# Recognition of ZurA by a helical minibinder

ZurA is the ATP-binding protein of a zinc uptake system in Listeria innocua serovar 6a. The site considered here combined helices, loops and a short stretch of strand, and offered aromatic and aliphatic side chains interspersed with charged ones.

Target sequence: MNKIIEVNNVSYHYDKEHALENIHFQVEKGSFTGLIGPNGSGKSTMLKLILGVLKKQQGSIALFGEKQADFKDWVKIGFVSQKSNAFNSAFPATVKEVVASGLTKKKGLFKTLNNQDKEAIDYALKRVEMTDYLHRNIGELSGGQQQRVFIARALVSRPELLILDEPTVGVDVENVKAFYELLAELNRTEEMTLLLVTHDLVAVNTYVNHVISINKRIIFDGSAHEYQHYLADRELEILAEQRRREDACLDCDASPV

Starting minibinder, 63 residues: MTKEEAEEFYEQMKADIYRKYRKLIRKAKRAGNKKLAKYLKERRGAYLFLAKIVRNDNKLKAQ

Structure prediction before any mutation:
Amino acid sequence: MNKIIEVNNVSYHYDKEHALENIHFQVEKGSFTGLIGPNGSGKSTMLKLILGVLKKQQGSIALFGEKQADFKDWVKIGFVSQKSNAFNSAFPATVKEVVASGLTKKKGLFKTLNNQDKEAIDYALKRVEMTDYLHRNIGELSGGQQQRVFIARALVSRPELLILDEPTVGVDVENVKAFYELLAELNRTEEMTLLLVTHDLVAVNTYVNHVISINKRIIFDGSAHEYQHYLADRELEILAEQRRREDACLDCDASPV
Amino acid sequence: MTKEEAEEFYEQMKADIYRKYRKLIRKAKRAGNKKLAKYLKERRGAYLFLAKIVRNDNKLKAQ
């Protein structure tokens, strides 16, 4: 199975503070991978390194089997940022205009769409079940519908890898399940490789098939099934450690406080 | 595309947006059509926002 992302011995620091230490993992073609960790864990730093926004300091990153420094096929990567919903709240753009902007890397915003462009837009909207909304104002849509439009925007170039950065921030709770079910369907029917960067453990336990947990270092890397066992074992270890600390601190309880 | 090329492309998109909408807004104002002028300003804002998204995409993938 082909490895789409390979991260080998990557470390990164901001001035005096290490954000990542000796990170090693891979993302396989067709996987639905969760990159998880708490705020401050380095998951955003790792994402920025994968995307080339930050220049690596140590180790290596390969994309689609190519050294990142040599990688030119960025059209193969679709990205849905955490701020997508914030970008659409203030203007009267149509769904068509937002999705079409995913085609504008070399076209400029006012260029005429050819038949291939129109087909790409229709395909992307069909994949997110928003075909009937082509001419609707995006500001009139729910947060979940707006996010589907931004997924369509990322799909319009027909990427092989879709990276999503905290994509449910700003989506109403009742729509979060449907959103993740849409991602799971993209992964299943298109064999789309997904990298979900999130702190949402419910989504990870329910929808992803591969888990990479980081907190400056790799905490866990394995299948979602193995991760459930890891969490169960870790919970038992934490409870046992708390009991040992409580037993050891019986003399400490003589202190006020 | 380099980060410099992405920024140049963005500046060109902005210039195109301002050029187009300046003409349209001026025409609407000369006709006394305040409603149309306001709508055209809002459309200009929407396109400026889309241009920023395109710049961010291009810079995200710049080497």
């Amino acid at each position: 199975m082909n490895k789409i992302i390979e991260v080998n011995n990557v470390s990164y620091h901001y001035d005096k503070e290490h954000a990542l230490e000796n990170i090693h993992f891979q993302v396989e073609k067709g996987s639905f991978t969760g990159l998880i960790g708490p705020n401050g864990s380095g998951k955003s730093t790792m994402l920025k390194l994968i995307l080339g926004v930050l220049k690596k300091q140590q180790g290596s990153i390969a994309l689609f089997g190519e050294k990142q420094a040599d990688f030119k096929d960025w059209v193969k990567i679709g990205f849905v940022s955490q701020k997508s919903n914030a970008f659409n709240s203030a203007f009267p753009a149509t769904v068509k205009e937002v999705v079409a902007s995913g085609l504008t890397k070399k076209k400029g915003l006012f260029k005429t769409l050819n038949n291939q462009d129109k087909e790409a837009i229709d395909y992307a909207l069909k994949r997110v079940e928003m075909t009937d909304y082509l001419h609707r104002n995006i500001g009139e849509l729910s947060g979940g519908q707006q996010q589907r439009v931004f997924i369509a925007r990322a799909l319009v170039s027909r990427p092989e890898l879709l990276i999503l950065d905290e994509p449910t921030v700003g989506v109403d709770v009742e729509n979060v399940k449907a959103f993740y079910e849409l991602l799971a369907e993209l992964n299943r029917t298109e064999e789309m490789t997904l990298l979900l960067v999130t702190h949402d453990l419910v989504a990870v336990n329910t929808y992803v098939n591969h888990v990479i947990s980081i907190n400056k270092r790799i905490i866990f890397d394995g299948s979602a099934h193995e991760y459930q066992h890891y969490l169960a074992d870790r919970e038992l270890e934490i409870l046992a450690e708390q009991r040992r600390r409580e037993d050891a601190c019986l003399d400490c309880d003589a202190s006020p406080v | 595309m380099t980060k410099e090329e992405a920024e140049e492309f963005y500046e060109q998109m902005k210039a195109d947006i301002y050029r187009k909408y300046r003409k349209l807004i001026r025409k609407a104002k000369r006709a006394g059509n305040k409603k149309l002028a306001k709508y055209l300003k809002e459309r200009r804002g929407a396109y400026l926002f889309l241009a920023k998204i395109v710049r961010n995409d291009n810079k995200l993938k710049a080497q």

All structures and binding effects described here were predicted by computation, and none was measured.

In the starting model, the binder's first helix lay against the target loop bearing Leu109 and Phe110. Its second helix ran from the target's Phe91 and Pro92, past Glu97 and Arg153, to Trp74. Each variant was made from the best design so far, the incumbent, and compared with it.

## Along the second helix

The first variant combined A46M, Y47F and K61R, and computed binding went down. In the starting design, Ala46 had rested on the target's Pro92 and Ala93, Tyr47 had hydrogen-bonded to its Glu97, and Lys61 had lain against its Trp74. The variant could not be placed reliably on ZurA, so its contacts were unknown and no single swap could be blamed.

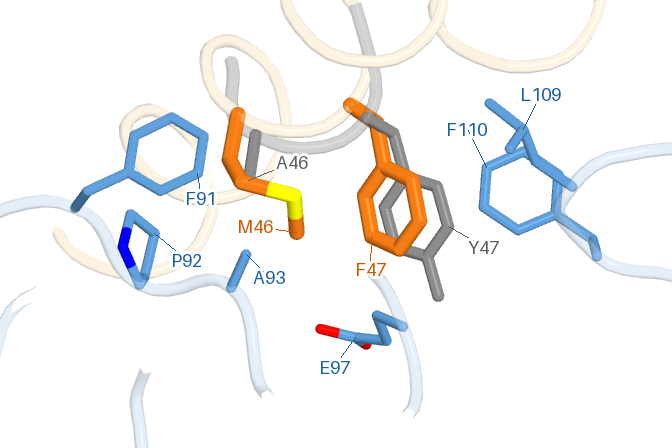
A46M and Y47F near the target's Pro92, Ala93 and Glu97, with old side chains in gray, new ones in orange and target residues in blue. Throughout, dashed lines are the polar contacts of just the one model drawn; the description keeps to bonds found in a majority of the models.

With E42I, L50F and V54F, the modelled interaction became weaker. The binder's Glu42 had touched target Pro92, Leu50 had sat among the target's Glu97, Val98 and Leu109, and Val54 had met target Thr104. Two phenyl rings a helical turn apart may have crowded this face, but the model gave no dependable arrangement in which to check.

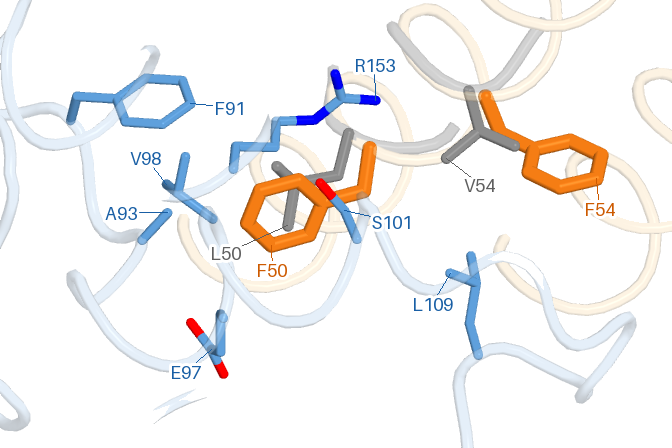
L50F and V54F beside the target's Glu97, Val98, Ser101 and Leu109.

The swaps M13F, R43Y and K61W together lowered computed binding. Binder Met13 had touched target Leu109, while binder Arg43 had formed a salt bridge with target Glu97 and a hydrogen bond to the Pro92 backbone. Tyrosine could not supply that charge pairing, which was one plausible cost. The variant's position was uncertain, however, and the effects of its new rings could not be separated.

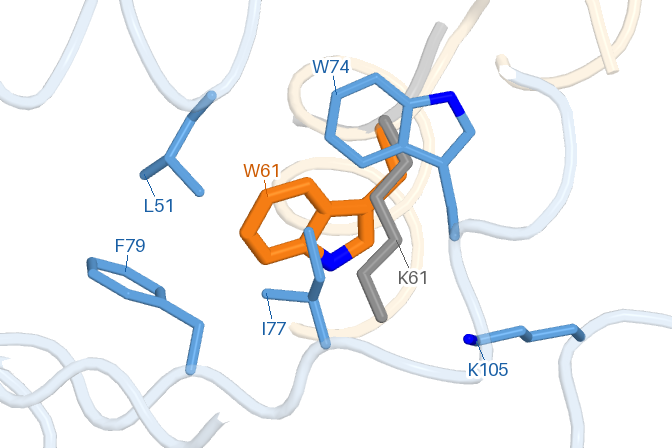
K61W near the target's Trp74, Phe79 and Lys105, with the variant laid onto the earlier design's pose.

A46M and Y47F, this time without K61R, weakened the modelled interaction. Again no trustworthy complex emerged. The pair was therefore enough to do harm, although this variant could not distinguish added bulk at binder position 46 from loss of the hydroxyl at position 47.

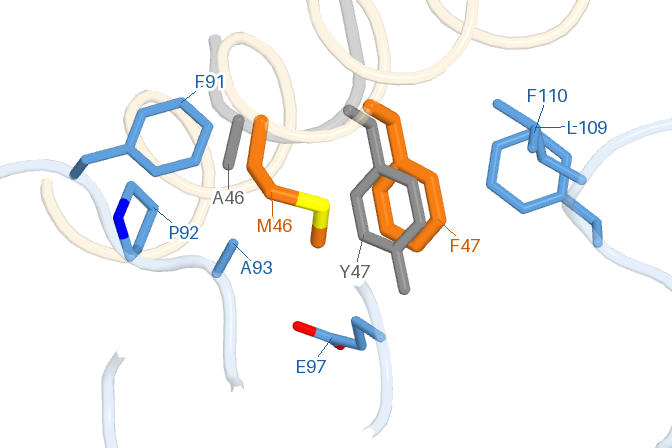
A46M and Y47F with the target's Phe91, Pro92, Glu97 and Phe110.

For E42A, A46E and D57A, computed binding fell. The swaps shortened a side chain beside target Pro92, put a carboxylate where a methyl group had met that same loop, and removed the acid that had paired with target Arg153. Either of the latter changes could have been costly, but the binding geometry was unresolved. The starting design remained the incumbent.

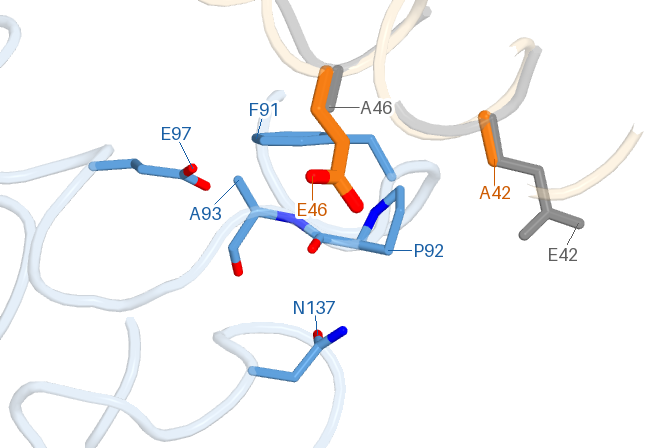
A46E and E42A near the target's Phe91, Pro92 and Glu97, with the variant superimposed on the earlier design's pose.

## The Phe150 patch and the Pro92 loop of ZurA

The single swap I53L made the modelled interaction much stronger. Binder Ile53 had touched the target's Phe87, Phe150 and Arg153. Leucine kept Phe150 and Arg153 but gave up Phe87, and the neighbouring binder Val54 gained a contact with target Ser101.

Leucine has the same volume as isoleucine but branches farther from the backbone, which generally suits a helix. It may have let the second helix settle more comfortably, though the contacts alone did not explain so large a gain. This variant became the incumbent.

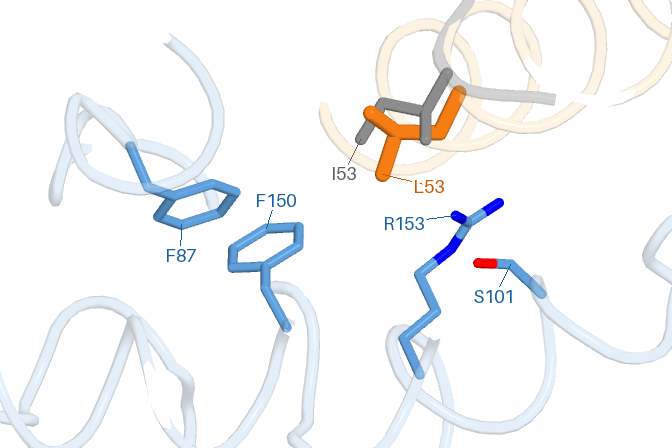
I53L among the target's Phe87, Ser101, Phe150 and Arg153.

When A46M was made alone on that background, computed binding dropped sharply. The incumbent's Ala46 had lain against target Phe91, whereas the methionine variant had no well-defined placement. With the swap isolated, the likely reading was that the helix passed too close to this loop to accommodate a long side chain. Alanine stayed.

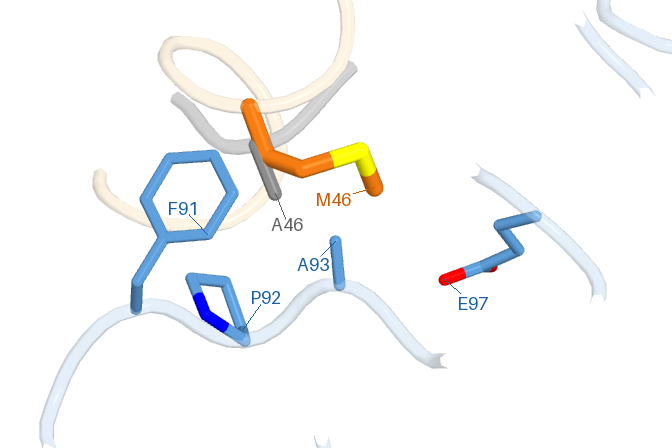
A46M beside the target's Phe91, Pro92, Ala93 and Glu97.

Pairing E42A with Y47F raised computed binding, and both swaps were carried forward. Binder Ala42 still touched target Pro92. Binder Phe47 lost the hydrogen bond to target Glu97 but kept the ring's packing against Glu97, Leu109 and Phe110.

The hydroxyl was thus dispensable in this setting, perhaps because its hydrogen bond barely repaid the cost of shedding water. Alanine may also have steadied the helix, and neither swap could be credited alone. In hindsight, A46M was the likelier liability in the earlier variants containing Y47F.

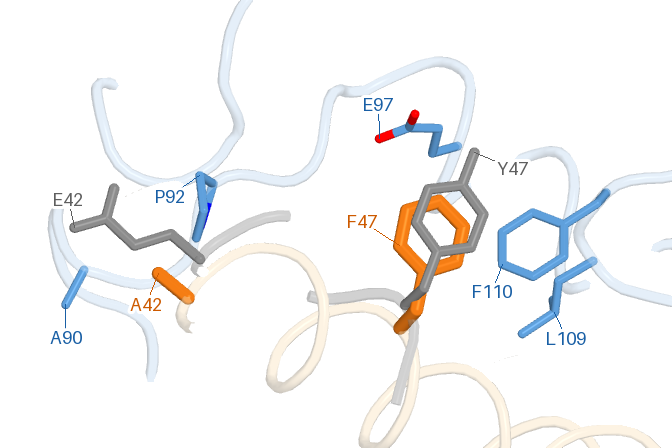
Y47F and E42A near the target's Pro92, Glu97, Leu109 and Phe110.

## The Trp74 end of the site and nearby binder positions

A46T with L60F left the modelled interaction much weaker. Binder Thr46 touched the target's Phe91 and Ala93, where alanine had touched Phe91 and Pro92. Binder Phe60 reached the target's Trp74 and Phe79 in addition to Leu51, while binder Leu50 lost its contact with target Ser101. Wider contact at one end may have come at the expense of fit in the middle. Threonine's branched side chain could equally have disturbed the helix, and neither swap was kept.

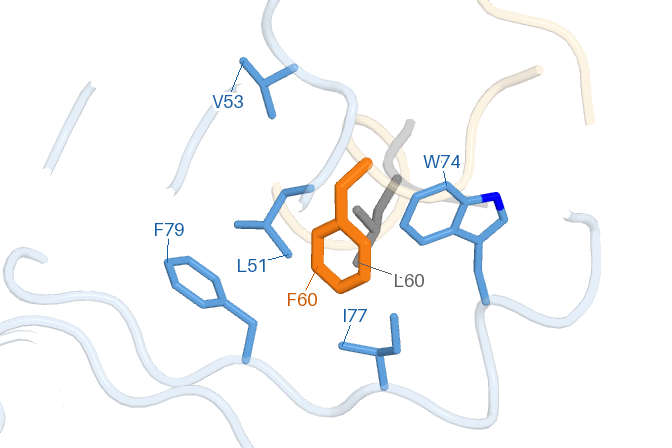
L60F among the target's Leu51, Val53, Trp74 and Phe79.

Computed binding went up with A6V, L40Q and K61R, which together gave the new incumbent. Binder positions 6 and 40 made no persistent contact with ZurA before or after. Binder Arg61 kept the lysine's contact with target Trp74 and also reached target Lys105, while binder Phe9 lost touch with target Lys107.

Arginine's flat guanidinium group often sits well against tryptophan, although here it also brought a positive charge near that of Lys105. The contacts did not settle the cause, and the other swaps might have acted through the binder's own fold.

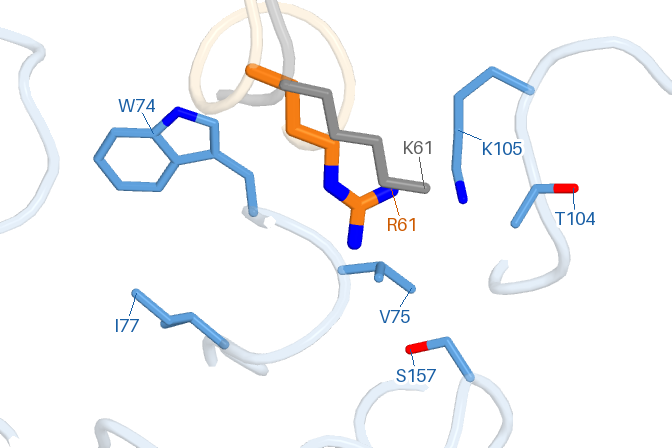
K61R near the target's Trp74, Val75 and Lys105.

A variant carrying L50Y and R61M showed a steep fall in computed binding. Binder Tyr50 gained a hydrogen bond to target Glu97 and a contact with Ala93, but lost the leucine's contact with Ser101. Nearby, binder Phe47 came away from Glu97 and binder Val54 picked up target Thor104, suggesting that the larger ring had rearranged the central packing. Binder Met61 kept target Trp74 but not Lys105. Neither the new hydrogen bond nor relief of the like-charge approach was enough to make the pair favorable.

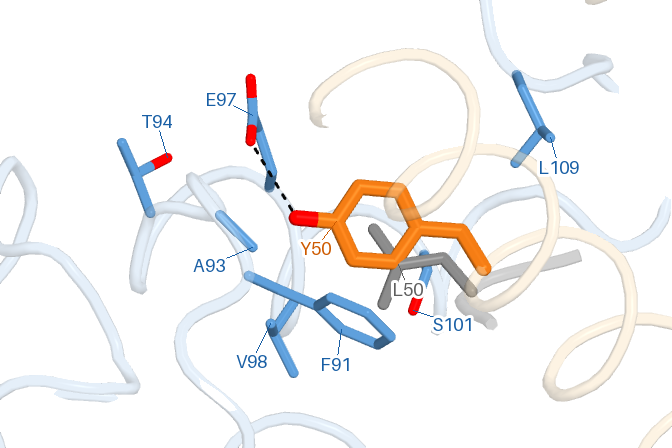
L50Y among the target's Ala93, Glu97, Val98, Ser101 and Leu109.

After R55Y, the modelled interaction was essentially unchanged. Neither arginine nor tyrosine at this binder position engaged the target consistently, which probably explained why so different a side chain was tolerated. The incumbent kept Arg55.

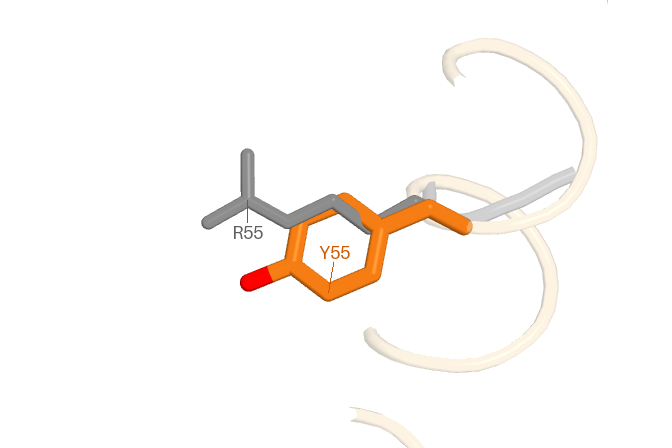
R55Y on the binder, with no target residue close enough to be drawn.

## Around Glu97 and Phe91 of ZurA

A46M, made alone on the updated incumbent, greatly weakened the modelled interaction. This time its contacts could be read: methionine retained the alanine's contacts with the target's Phe91 and Pro92 and added Ala93. Touching more of the loop evidently did not mean fitting it better. As before, the result suggested a close approach suited to a methyl group.

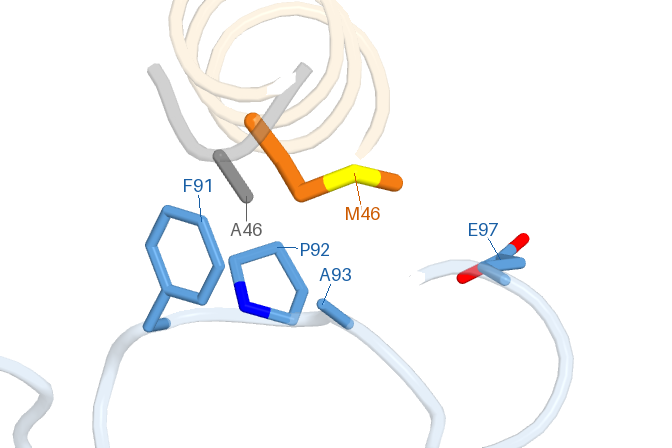
A46M against the target's Phe91, Pro92 and Ala93.

The combination of K20L, R43Q and L60Y sent computed binding far down. Binder Leu20 still met target Phe110. Binder Tyr60 kept the target's Leu51 and Phe79, added Trp74 and hydrogen-bonded to the Ile77 backbone, while binder Phe9 regained target Lys107.

Binder Gln43, however, only rested against target Pro92, without the arginine's backbone hydrogen bond or its salt bridge to Glu97. That loss was a plausible cause, but the aromatic ring at binder position 60 could also have contributed.

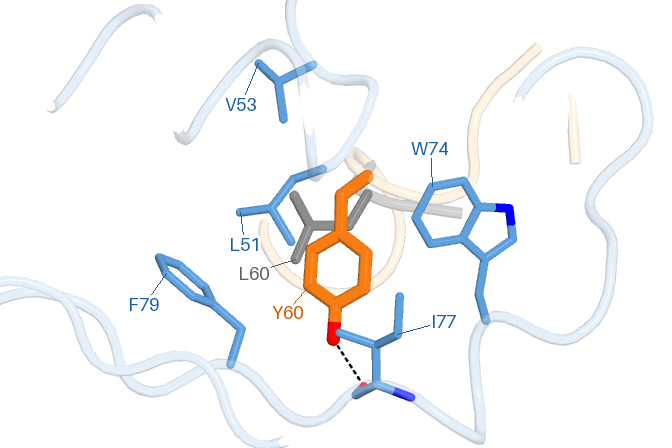
L60Y among the target's Leu51, Trp74, Ile77 and Phe79.

With R43M, F47Y and D57E, the modelled interaction became far weaker. Binder Met43, like glutamine, touched target Pro92 but made neither of the arginine's polar links. Binder Tyr47 restored the hydrogen bond to target Glu97, binder Glu57 preserved the salt bridge with target Arg153, and binder Tyr39 lost contact with Pro92. The pattern again pointed to Arg43, and suggested that a neutral hydroxyl was no substitute for a positive charge beside Glu97, although no variant changed Arg43 alone.

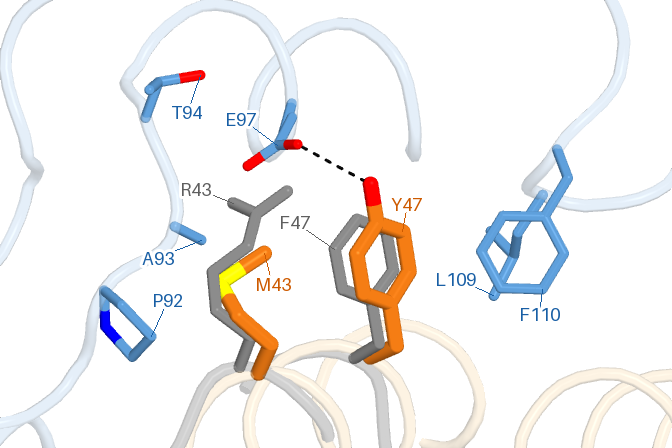
F47Y and R43M near the target's Pro92, Glu97, Leu109 and Phe110.

F49R left computed binding about where it had been. Binder Arg49 lay against the target's Phe87 and Phe91, as phenylalanine had, and added a hydrogen bond to the Ala86 backbone. The binder's Phe9, Ala46 and Leu50 gained contacts with the target's Lys107, Ala93 and Phe87, respectively. The cost of partly burying a charge may have offset these additions. The incumbent retained Phe49.

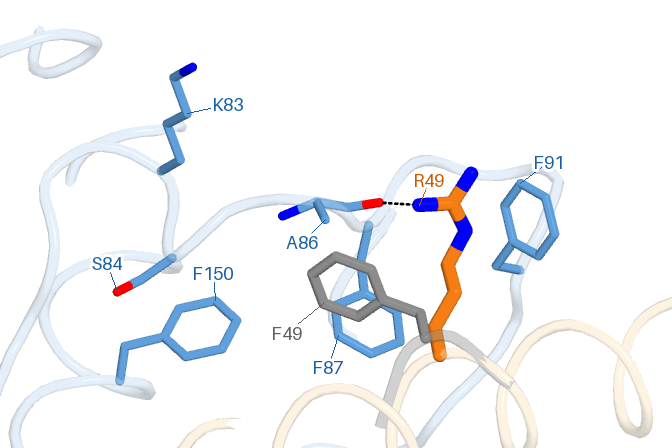
F49R beside the target's Ala86, Phe87 and Phe91.

## The interface as a whole

The best design overall carried A6V, L40Q, E42A, Y47F, I53L and K61R. Its computed binding was far above that of the start, and its interface was predicted with confidence.

Final sequence: MTKEEVEEFYEQMKADIYRKYRKLIRKAKRAGNKKLAKYQKARRGAFLFLAKLVRNDNKLRAQ

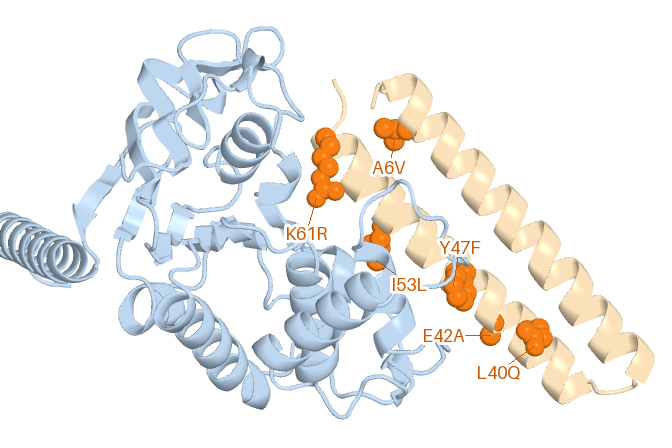
The whole final complex, with ZurA in pale blue, the binder in pale orange and the side chains that differ from the start as orange spheres.

The predictions favored a closely fitted, mostly nonpolar face on the binder's second helix. The clearest preferences, each isolated by a single swap, were for leucine over isoleucine at position 53, against the target's Phe150 and Arg153, and for alanine over methionine at position 46, against its Phe91 and Pro92. The binder's Phe47 and Leu50 filled the space around the target's Glu97, Val98 and Leu109, while the first helix covered Phe110.

Charged partners flanked this core in the favored model: binder Arg43 for target Glu97, and binder Asp57 for target Arg153. Their support came from combined swaps, as did that for a small Ala42 beside target Pro92, an aliphatic Leu60 against target Leu51 and Phe79, and Arg61 beside target Trp74. Binder position 49 accepted either phenylalanine or arginine, and position 55 either arginine or tyrosine.

The changes to avoid, on these predictions, were enlarging Ala46 and, less certainly, removing the charge of Arg43 or placing aromatic rings at positions 50 and 60. The models of this site favored side chains that fitted the available space over larger ones that merely touched more of the target.